# Tuning a minibinder against a DUF1877 domain-containing protein

The target is a DUF1877 domain-containing protein from Actinomycetes.

Target sequence: MSFHLHLRAVAEDEIRDDHASLVEFMGSAWDNHETEYAAGIAESIAKDFGPLNDLYLAGPTLVGGTSSWDLPIYGGRIVPAHMDQQPPFVILDPDQVATVADLLAGASFEALWQVEGAKLTAPYAQWEDPEGAAKENYLAHHTGLRDFYCRAAAAHRAVVKAFWY

Starting binder: SEELEELVEEIEEKVQEFAETESPETFKEILELVEEMDEEELEYVADNLPANIIVLLAIYYSNMGPEDGERAREALKKLIDKN

Folding the sequences together gives this model.
């Protein structure tokens, strides 16, 4: 099964948070994704967002304490579909976006990788350097996501997440 | 089989209910259903749950804490990973 996570920064007062409105909003955002990537207000992660979340969940082991490490990928307020098997949306308010931005900006990707990275290498077994290839891929995902959240936080925006399939 | 189909429908209904209500009792029921599945049931459910329900389960798994039990957490991860 192949999922695609799409994130879109948006002013909190512009969110209509019923599912049907979010289908229209995030569908339009996806239709315009190249323009929105260039504007810095959207980010996407194909298929690898689950394993990336597993990497972030290593965070409490590293730094101790809190559970904000669930926010970057899956965390937030869920807006489920009713009765039509459409995907859910997840919304982070601007305070949560700021929290994620601070978390990712302060994170040591290398330290997270040392704790959890080996578990993510299996799909790369055919590469000449499987761990190096996997690490490079997830570092690129992490870097893009961090930069997206930092821009959204600087603009005091909320983030809507769509899980397309 | 009808029993396996009914299991899929029950999980789907509970997952949707929890997403709407956030009832701790409903979440406990989801975990009990998943924890009690044998390997045949787990494979069937993983192959037949709608994609939106798999996403919701992944969200719930990501949000679990230590108080939710290690057995339940492992069972839910197995279900998610078989997709």
């Amino acid at each position: 099964m192949s999922f695609h996570l799409h994130l879109r920064a948006v002013a909190e007062d512009e969110i209509r948070d019923d599912h049907a409105s979010l289908v229209e909003f995030m569908g339009s955002a996806w239709d315009n994704h190249e323009t929105e990537y260039a504007a810095g207000i959207a980010e996407s992660i194909a298929k690898d967002f689950g394993p990336l979340n597993d990497l972030y969940l290593a965070g409490p082991t590293l730094v101790g304490g809190t559970s904000s490490w669930d926010l970057p990928i899956y965390g937030g307020r869920i807006v489920p579909a009713h009765m039509d098997q459409q995907p859910p949306f997840v919304i982070l308010d601007p305070d949560q976006v700021a929290t994620v931005a601070d978390l990712l900006a302060g994170a040591s990707f290398e330290a997270l990788w040392q704790v959890e990275g080996a578990k993510l290498t299996a799909p790369y077994a055919q590469w000449e350097d499987p761990e190096g290839a996997a690490k490079e891929n997830y570092l690129a995902h992490h870097t893009g996501l961090r930069d997206f959240y930092c821009r959204a936080a600087a603009a005091h925006r909320a983030v809507v997440k769509a899980f397309w399939y | 089989s009808e029993e396996l189909e009914e299991l899929v429908e029950e999980i789907e209904e509970k997952v949707q209910e929890f997403a709407e209500t956030e009832s701790p009792e409903t979440f406990k029921e989801i975990l009990e259903l998943v924890e009690e599945m044998d390997e045949e049931e787990l494979e069937y459910v993983a192959d037949n749950l709608p994609a939106n329900i798999i996403v919701l389960l992944a969200i719930y798994y990501s949000n679990m804490g230590p108080e939710d039990g290690e057995r339940a957490r492992e069972a839910l991860k197995k279900l998610i990973d078989k997709n």

All structures and outcomes below are computed predictions that have not been checked by experiment.

## Design 1: Ser62→Leu

Ser62, in the binder's fourth helix, hydrogen-bonds to the target's Asn53 and rests against its Tyr74. Ser62→Leu, when placed in the starting binder, shifts predicted binding very unfavorably. The model finds no reliable bound arrangement. Leucine cannot make serine's hydrogen bond and is probably too bulky here. The starting binder remains the working design.

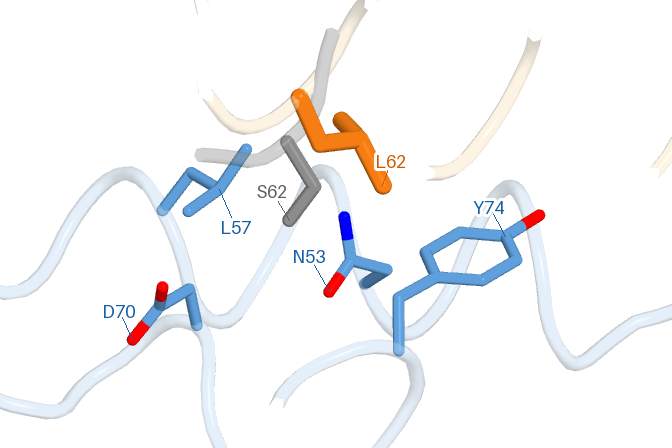
Ser62→Leu, with the old side chain in gray, the new one in orange, and target residues Asn53, Leu57, Asp70 and Tyr74 in blue. Dashes in these pictures mark polar contacts in a single prediction; the description keeps to bonds found in a majority of the models.

## Design 2: Ser62→Asp

The same serine, partner to the target's Asn53 and Tyr74, now becomes aspartate. With Ser62→Asp, the predicted affinity falls, and again the binder cannot be placed with confidence. Polarity alone seems insufficient: aspartate lacks serine's hydroxyl donor and would bring negative charge near the target's Asp70. Serine stays.

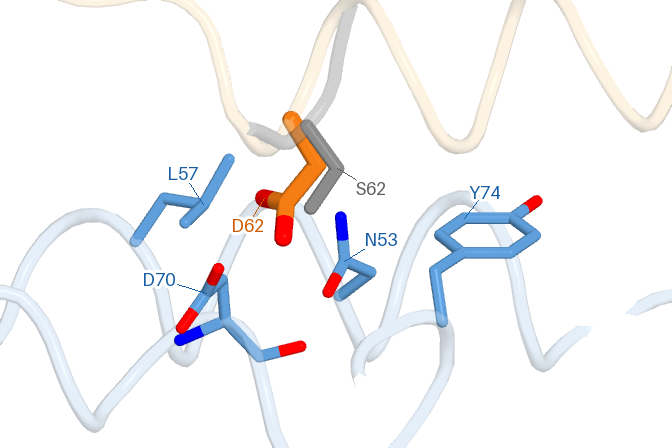
Ser62→Asp, laid onto the earlier design's pose, with target residues Asn53, Leu57, Asp70 and Tyr74.

## Design 3: Asn63→Arg

Asn63, next along helix 4, only grazes the target's Asp70. Against the working design, the Asn63→Arg variant wins on predicted affinity by a wide margin. Arginine hydrogen-bonds to the backbone of the target's Gly76 and lies against its Ile78. Length probably helps, since the tip can reach a backbone carbonyl while the stem covers nonpolar surface. Arg63 joins the working design.

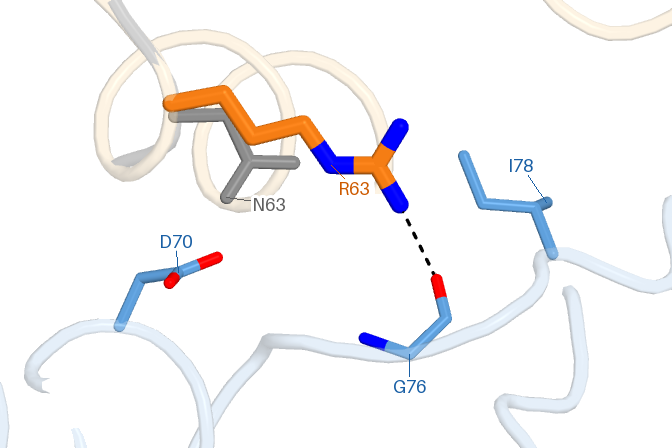
Asn63→Arg, with target residues Asp70, Gly76 and Ile78.

## Design 4: Tyr60→Gln

Tyr60, also in helix 4, makes only light contact with the target's Ile78. Placed in the working design, Tyr60→Gln shifts modelled binding sharply for the worse. Glutamine finds no lasting partner, and the binder moves: its Ala51 leaves the target's Phe3, and its Asn52 leaves the target's Gln85 and Gln86. A polar side chain here may undermine how the helix sits. The mutation is dropped.

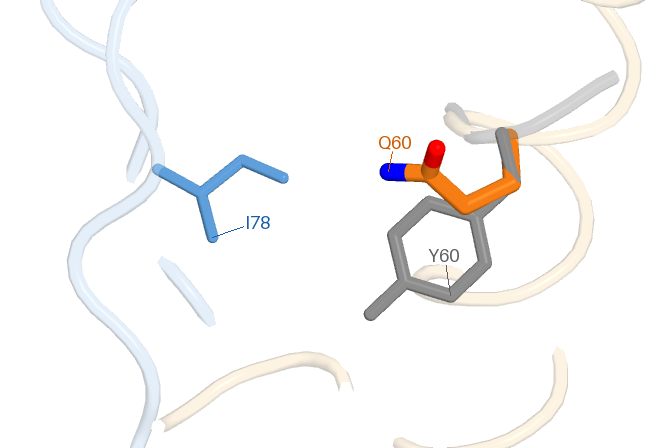
Tyr60→Gln, with target residue Ile78.

## Design 5: Leu79→Ile

Leu79, in the binder's fifth helix, has no persistent contact with the target. With Leu79→Ile, the computed affinity falls. Isoleucine makes no such contact either, but the binder's Asn52 loses touch with the target's Gln86. The contacts offer no direct explanation, though altered packing within the binder is possible. Leucine stays.

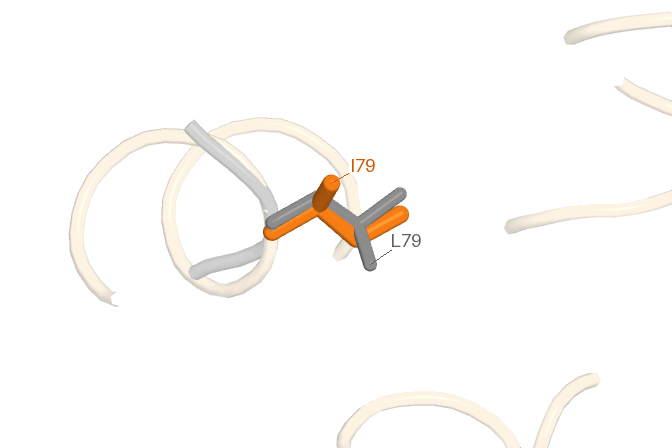
Leu79→Ile, with no target residue close enough to draw.

## Design 6: Ser62→Ile

This mutation replaces the helix 4 serine that meets the target's Asn53 and Tyr74, now with Arg63 beside it. Against the working design, the Ser62→Ile variant loses heavily on predicted affinity and is set aside. No dependable binding position emerges. All three replacements are larger than serine and lack its hydroxyl, which suggests a tight site that rewards the hydrogen bond.

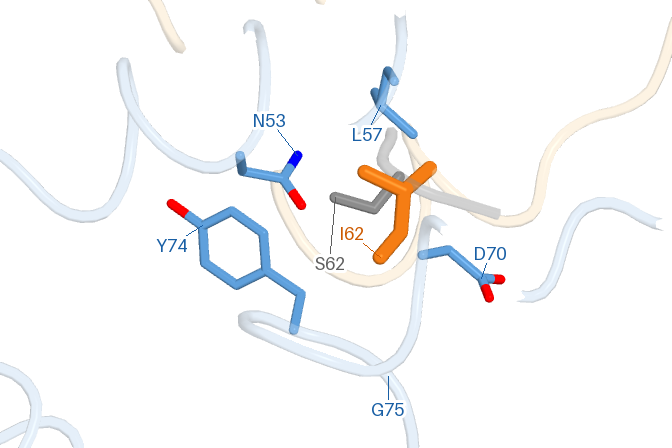
Ser62→Ile, with target residues Asn53, Leu57, Asp70, Tyr74 and Gly75.

## Design 7: Tyr60→Ile

Tyr60, the helix 4 residue that brushes the target's Ile78, now becomes isoleucine. In the working design, Tyr60→Ile shifts predicted binding very favorably. Isoleucine itself holds no steady contact, but the binder settles differently, and its Asp81 no longer sits close to the target's like-charged Asp54. The benefit appears indirect: a compact hydrophobic side chain may seat the helix better than tyrosine or glutamine does, easing that repulsion. Ile60 is carried forward with Arg63.

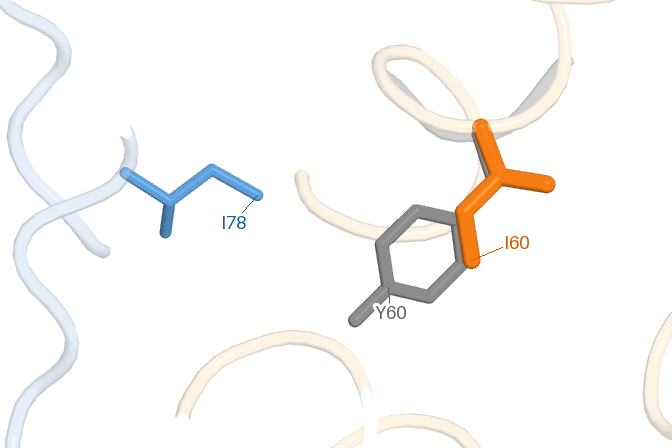
Tyr60→Ile, with target residue Ile78.

## Design 8: Gln16→Tyr

Gln16, in the binder's first helix, hydrogen-bonds to the backbone of the target's Ala81. With Gln16→Tyr, the expected affinity stays about where it was. The binder shifts, and tyrosine trades that bond for a glancing contact with the target's Gln85, so the bond appears dispensable. The working design keeps glutamine.

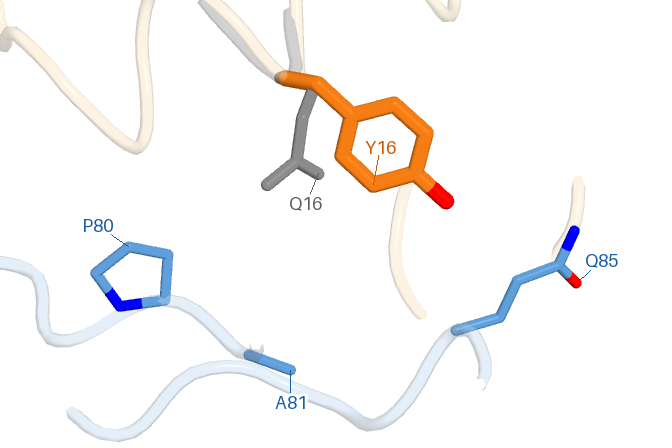
Gln16→Tyr, with target residues Pro80, Ala81 and Gln85.

## Design 9: Ala58→Tyr

Ala58, in helix 4, sits against the target's Tyr74. Compared with the working design, the Ala58→Tyr variant loses on modelled affinity. The new ring meets the same target residue, but the binder is displaced. Alanine's methyl group probably permits a close approach that the ring obstructs. Alanine stays.

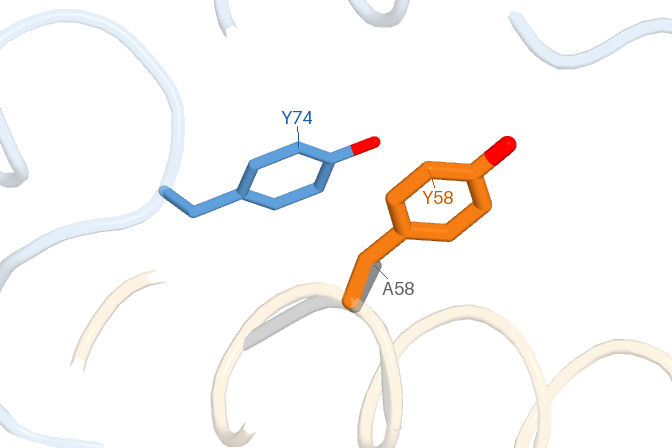
Ala58→Tyr, with target residue Tyr74.

## Design 10: Ala19→Tyr

Ala19, in helix 1, nestles against Pro80 in a target loop. Introducing Ala19→Tyr shifts computed binding very unfavorably. Tyrosine instead touches the target's Phe3, Lys47, Phe49 and Gly50, and hydrogen-bonds with Lys47. These partners form a different patch, suggesting that the ring cannot fit beside Pro80 and forces a poorer arrangement. The mutation is dropped.

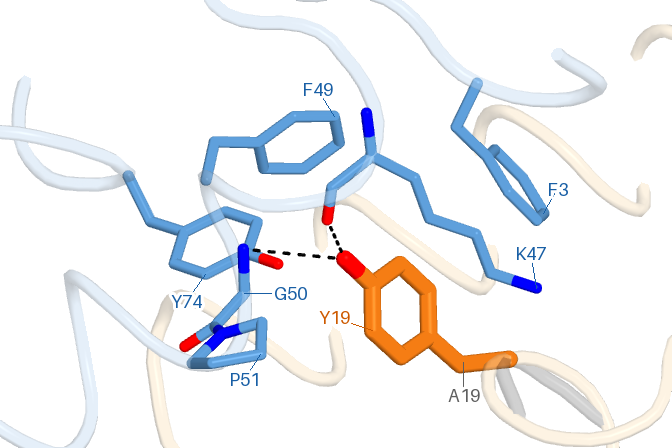
Ala19→Tyr, with the old binder laid onto the new pose and target residues including Phe3, Lys47, Phe49 and Gly50.

## Design 11: Leu56→Glu

Leu56, in helix 4, covers the target's Ile78 and Pro88. With Leu56→Glu, the predicted affinity falls. Glutamate keeps neither contact, probably because a charge is costly to bury on this nonpolar patch. As the binder moves, its Glu22 hydrogen-bonds to the backbone of the target's Met1 and its Ile80 meets the target's Pro80, but these gains do not compensate. Leucine is retained.

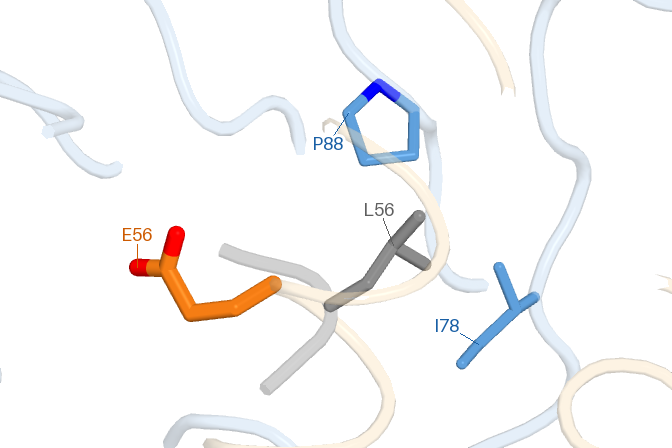
Leu56→Glu, with target residues Ile78 and Pro88.

## Design 12: Val55→Trp

Val55, in helix 4, fits among the target's Phe3, Pro88 and Phe163. Against the working design, the Val55→Trp variant loses on expected affinity. Tryptophan keeps those partners and adds the target's Phe49, Tyr74 and Tyr165, but the binder shifts. The large ring probably costs more in overall fit than its extra contacts repay. Valine stays.

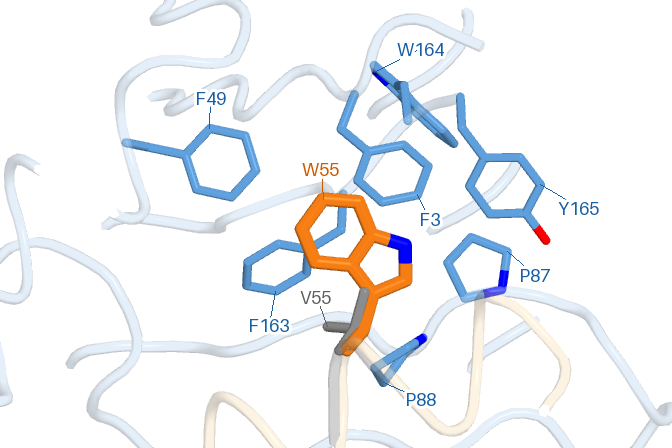
Val55→Trp, with target residues including Phe3, Phe49, Pro88, Phe163 and Tyr165.

## Design 13: Leu56→Phe

The helix 4 leucine that lies on the target's Ile78 and Pro88 now becomes aromatic. Leu56→Phe leaves predicted binding roughly where it was. With the binder repositioned, phenylalanine holds both contacts and reaches the target's Pro80. Taken with the glutamate result, this suggests that hydrophobic character matters more here than exact shape. The working design keeps leucine.

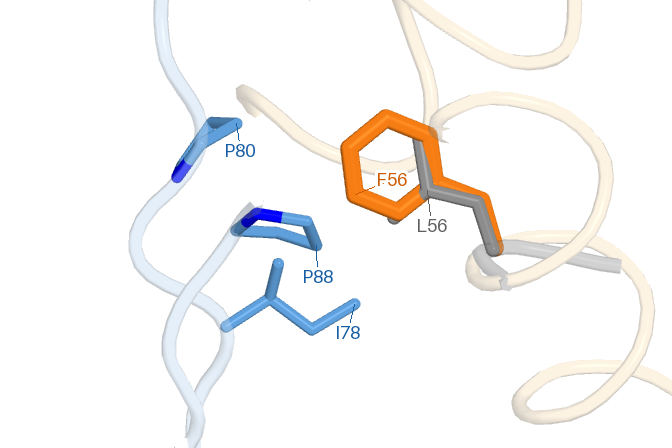
Leu56→Phe, with target residues Ile78, Pro80 and Pro88.

## Design 14: Glu22→Gln

Glu22, in a binder loop, leans on the target's Ile78 and hydrogen-bonds to its backbone. With Glu22→Gln, the modelled affinity is essentially unchanged. The similarly shaped glutamine preserves both interactions, so the negative charge appears unnecessary. The mutation is not carried forward.

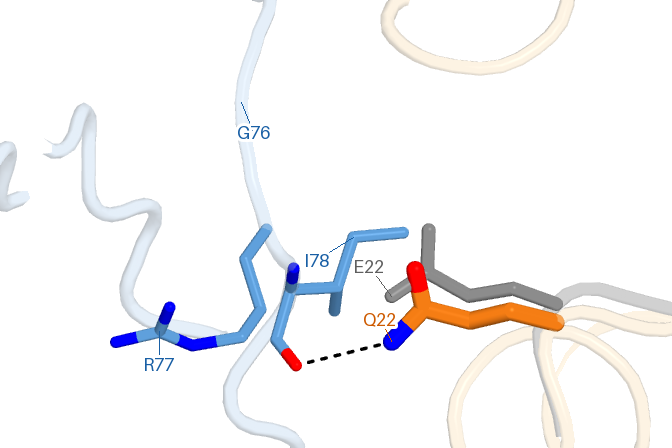
Glu22→Gln, with target residues Gly76, Arg77 and Ile78.

## Design 15: Asn52→Tyr

Asn52, near the start of helix 4, contacts Gln85 in a target loop. Against the working design, the Asn52→Tyr variant roughly ties on predicted affinity. The binder shifts, and tyrosine touches the target's Gln85 and Gln86. This polar loop seems to accommodate a ring without rewarding it. Asparagine stays.

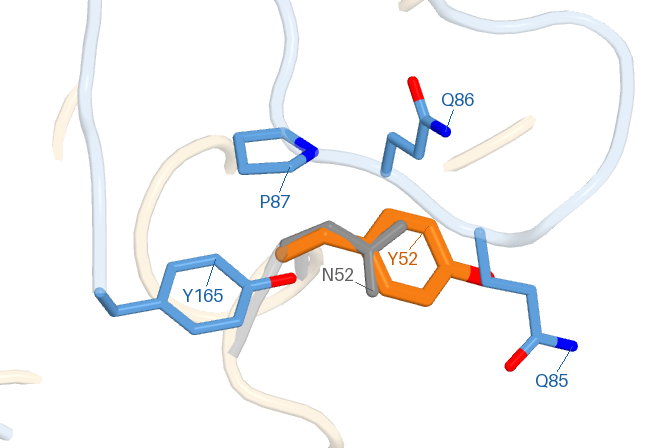
Asn52→Tyr, with target residues Gln85, Gln86, Pro87 and Tyr165.

## What this target wants from a binder

The best overall is design 7, which carries Tyr60→Ile/Asn63→Arg. It is predicted to bind far better than the starting binder, through a confidently modelled interface.

Final binder: SEELEELVEEIEEKVQEFAETESPETFKEILELVEEMDEEELEYVADNLPANIIVLLAIIYSRMGPEDGERAREALKKLIDKN

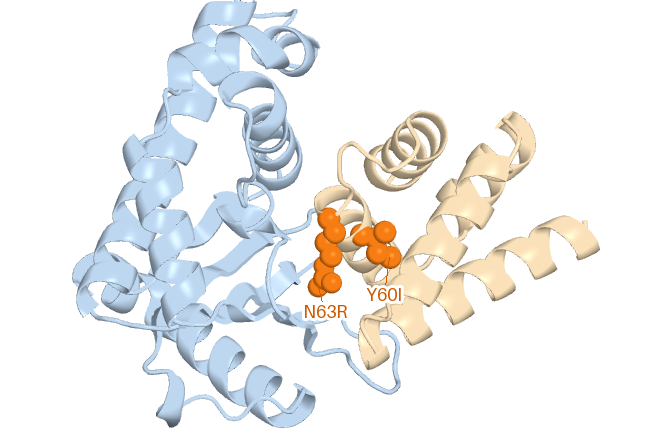
The final complex, with the target in pale blue, the binder in pale orange and the side chains from Tyr60→Ile/Asn63→Arg as orange spheres.

The predictions favor an interface built around the binder's fourth helix. Its nonpolar contacts call for a modest side chain such as Val55 among the target's Phe3, Pro88 and Phe163, leucine or phenylalanine at 56 over the target's Ile78 and Pro88, and a small Ala58 against the target's Tyr74. Its polar anchors are Ser62, bonded to the target's Asn53, and Arg63, reaching the backbone of the target's Gly76. Isoleucine at 60 and leucine at 79 are preferred, apparently for indirect reasons, while helix 1 benefits from a small Ala19 beside the target's Pro80.

The binder's Ala51 and Ile59 add packing, and its Lys77 forms a salt bridge with the target's Asp54, though no mutation tests these positions. Binder positions 16, 22 and 52 tolerate the replacements tried.

The predictions disfavor replacing Ser62, putting large rings at 19, 55 or 58, and introducing glutamate at 56 or glutamine at 60. On this target, side chains that let the binder sit well appear to count for more than side chains that simply touch more residues.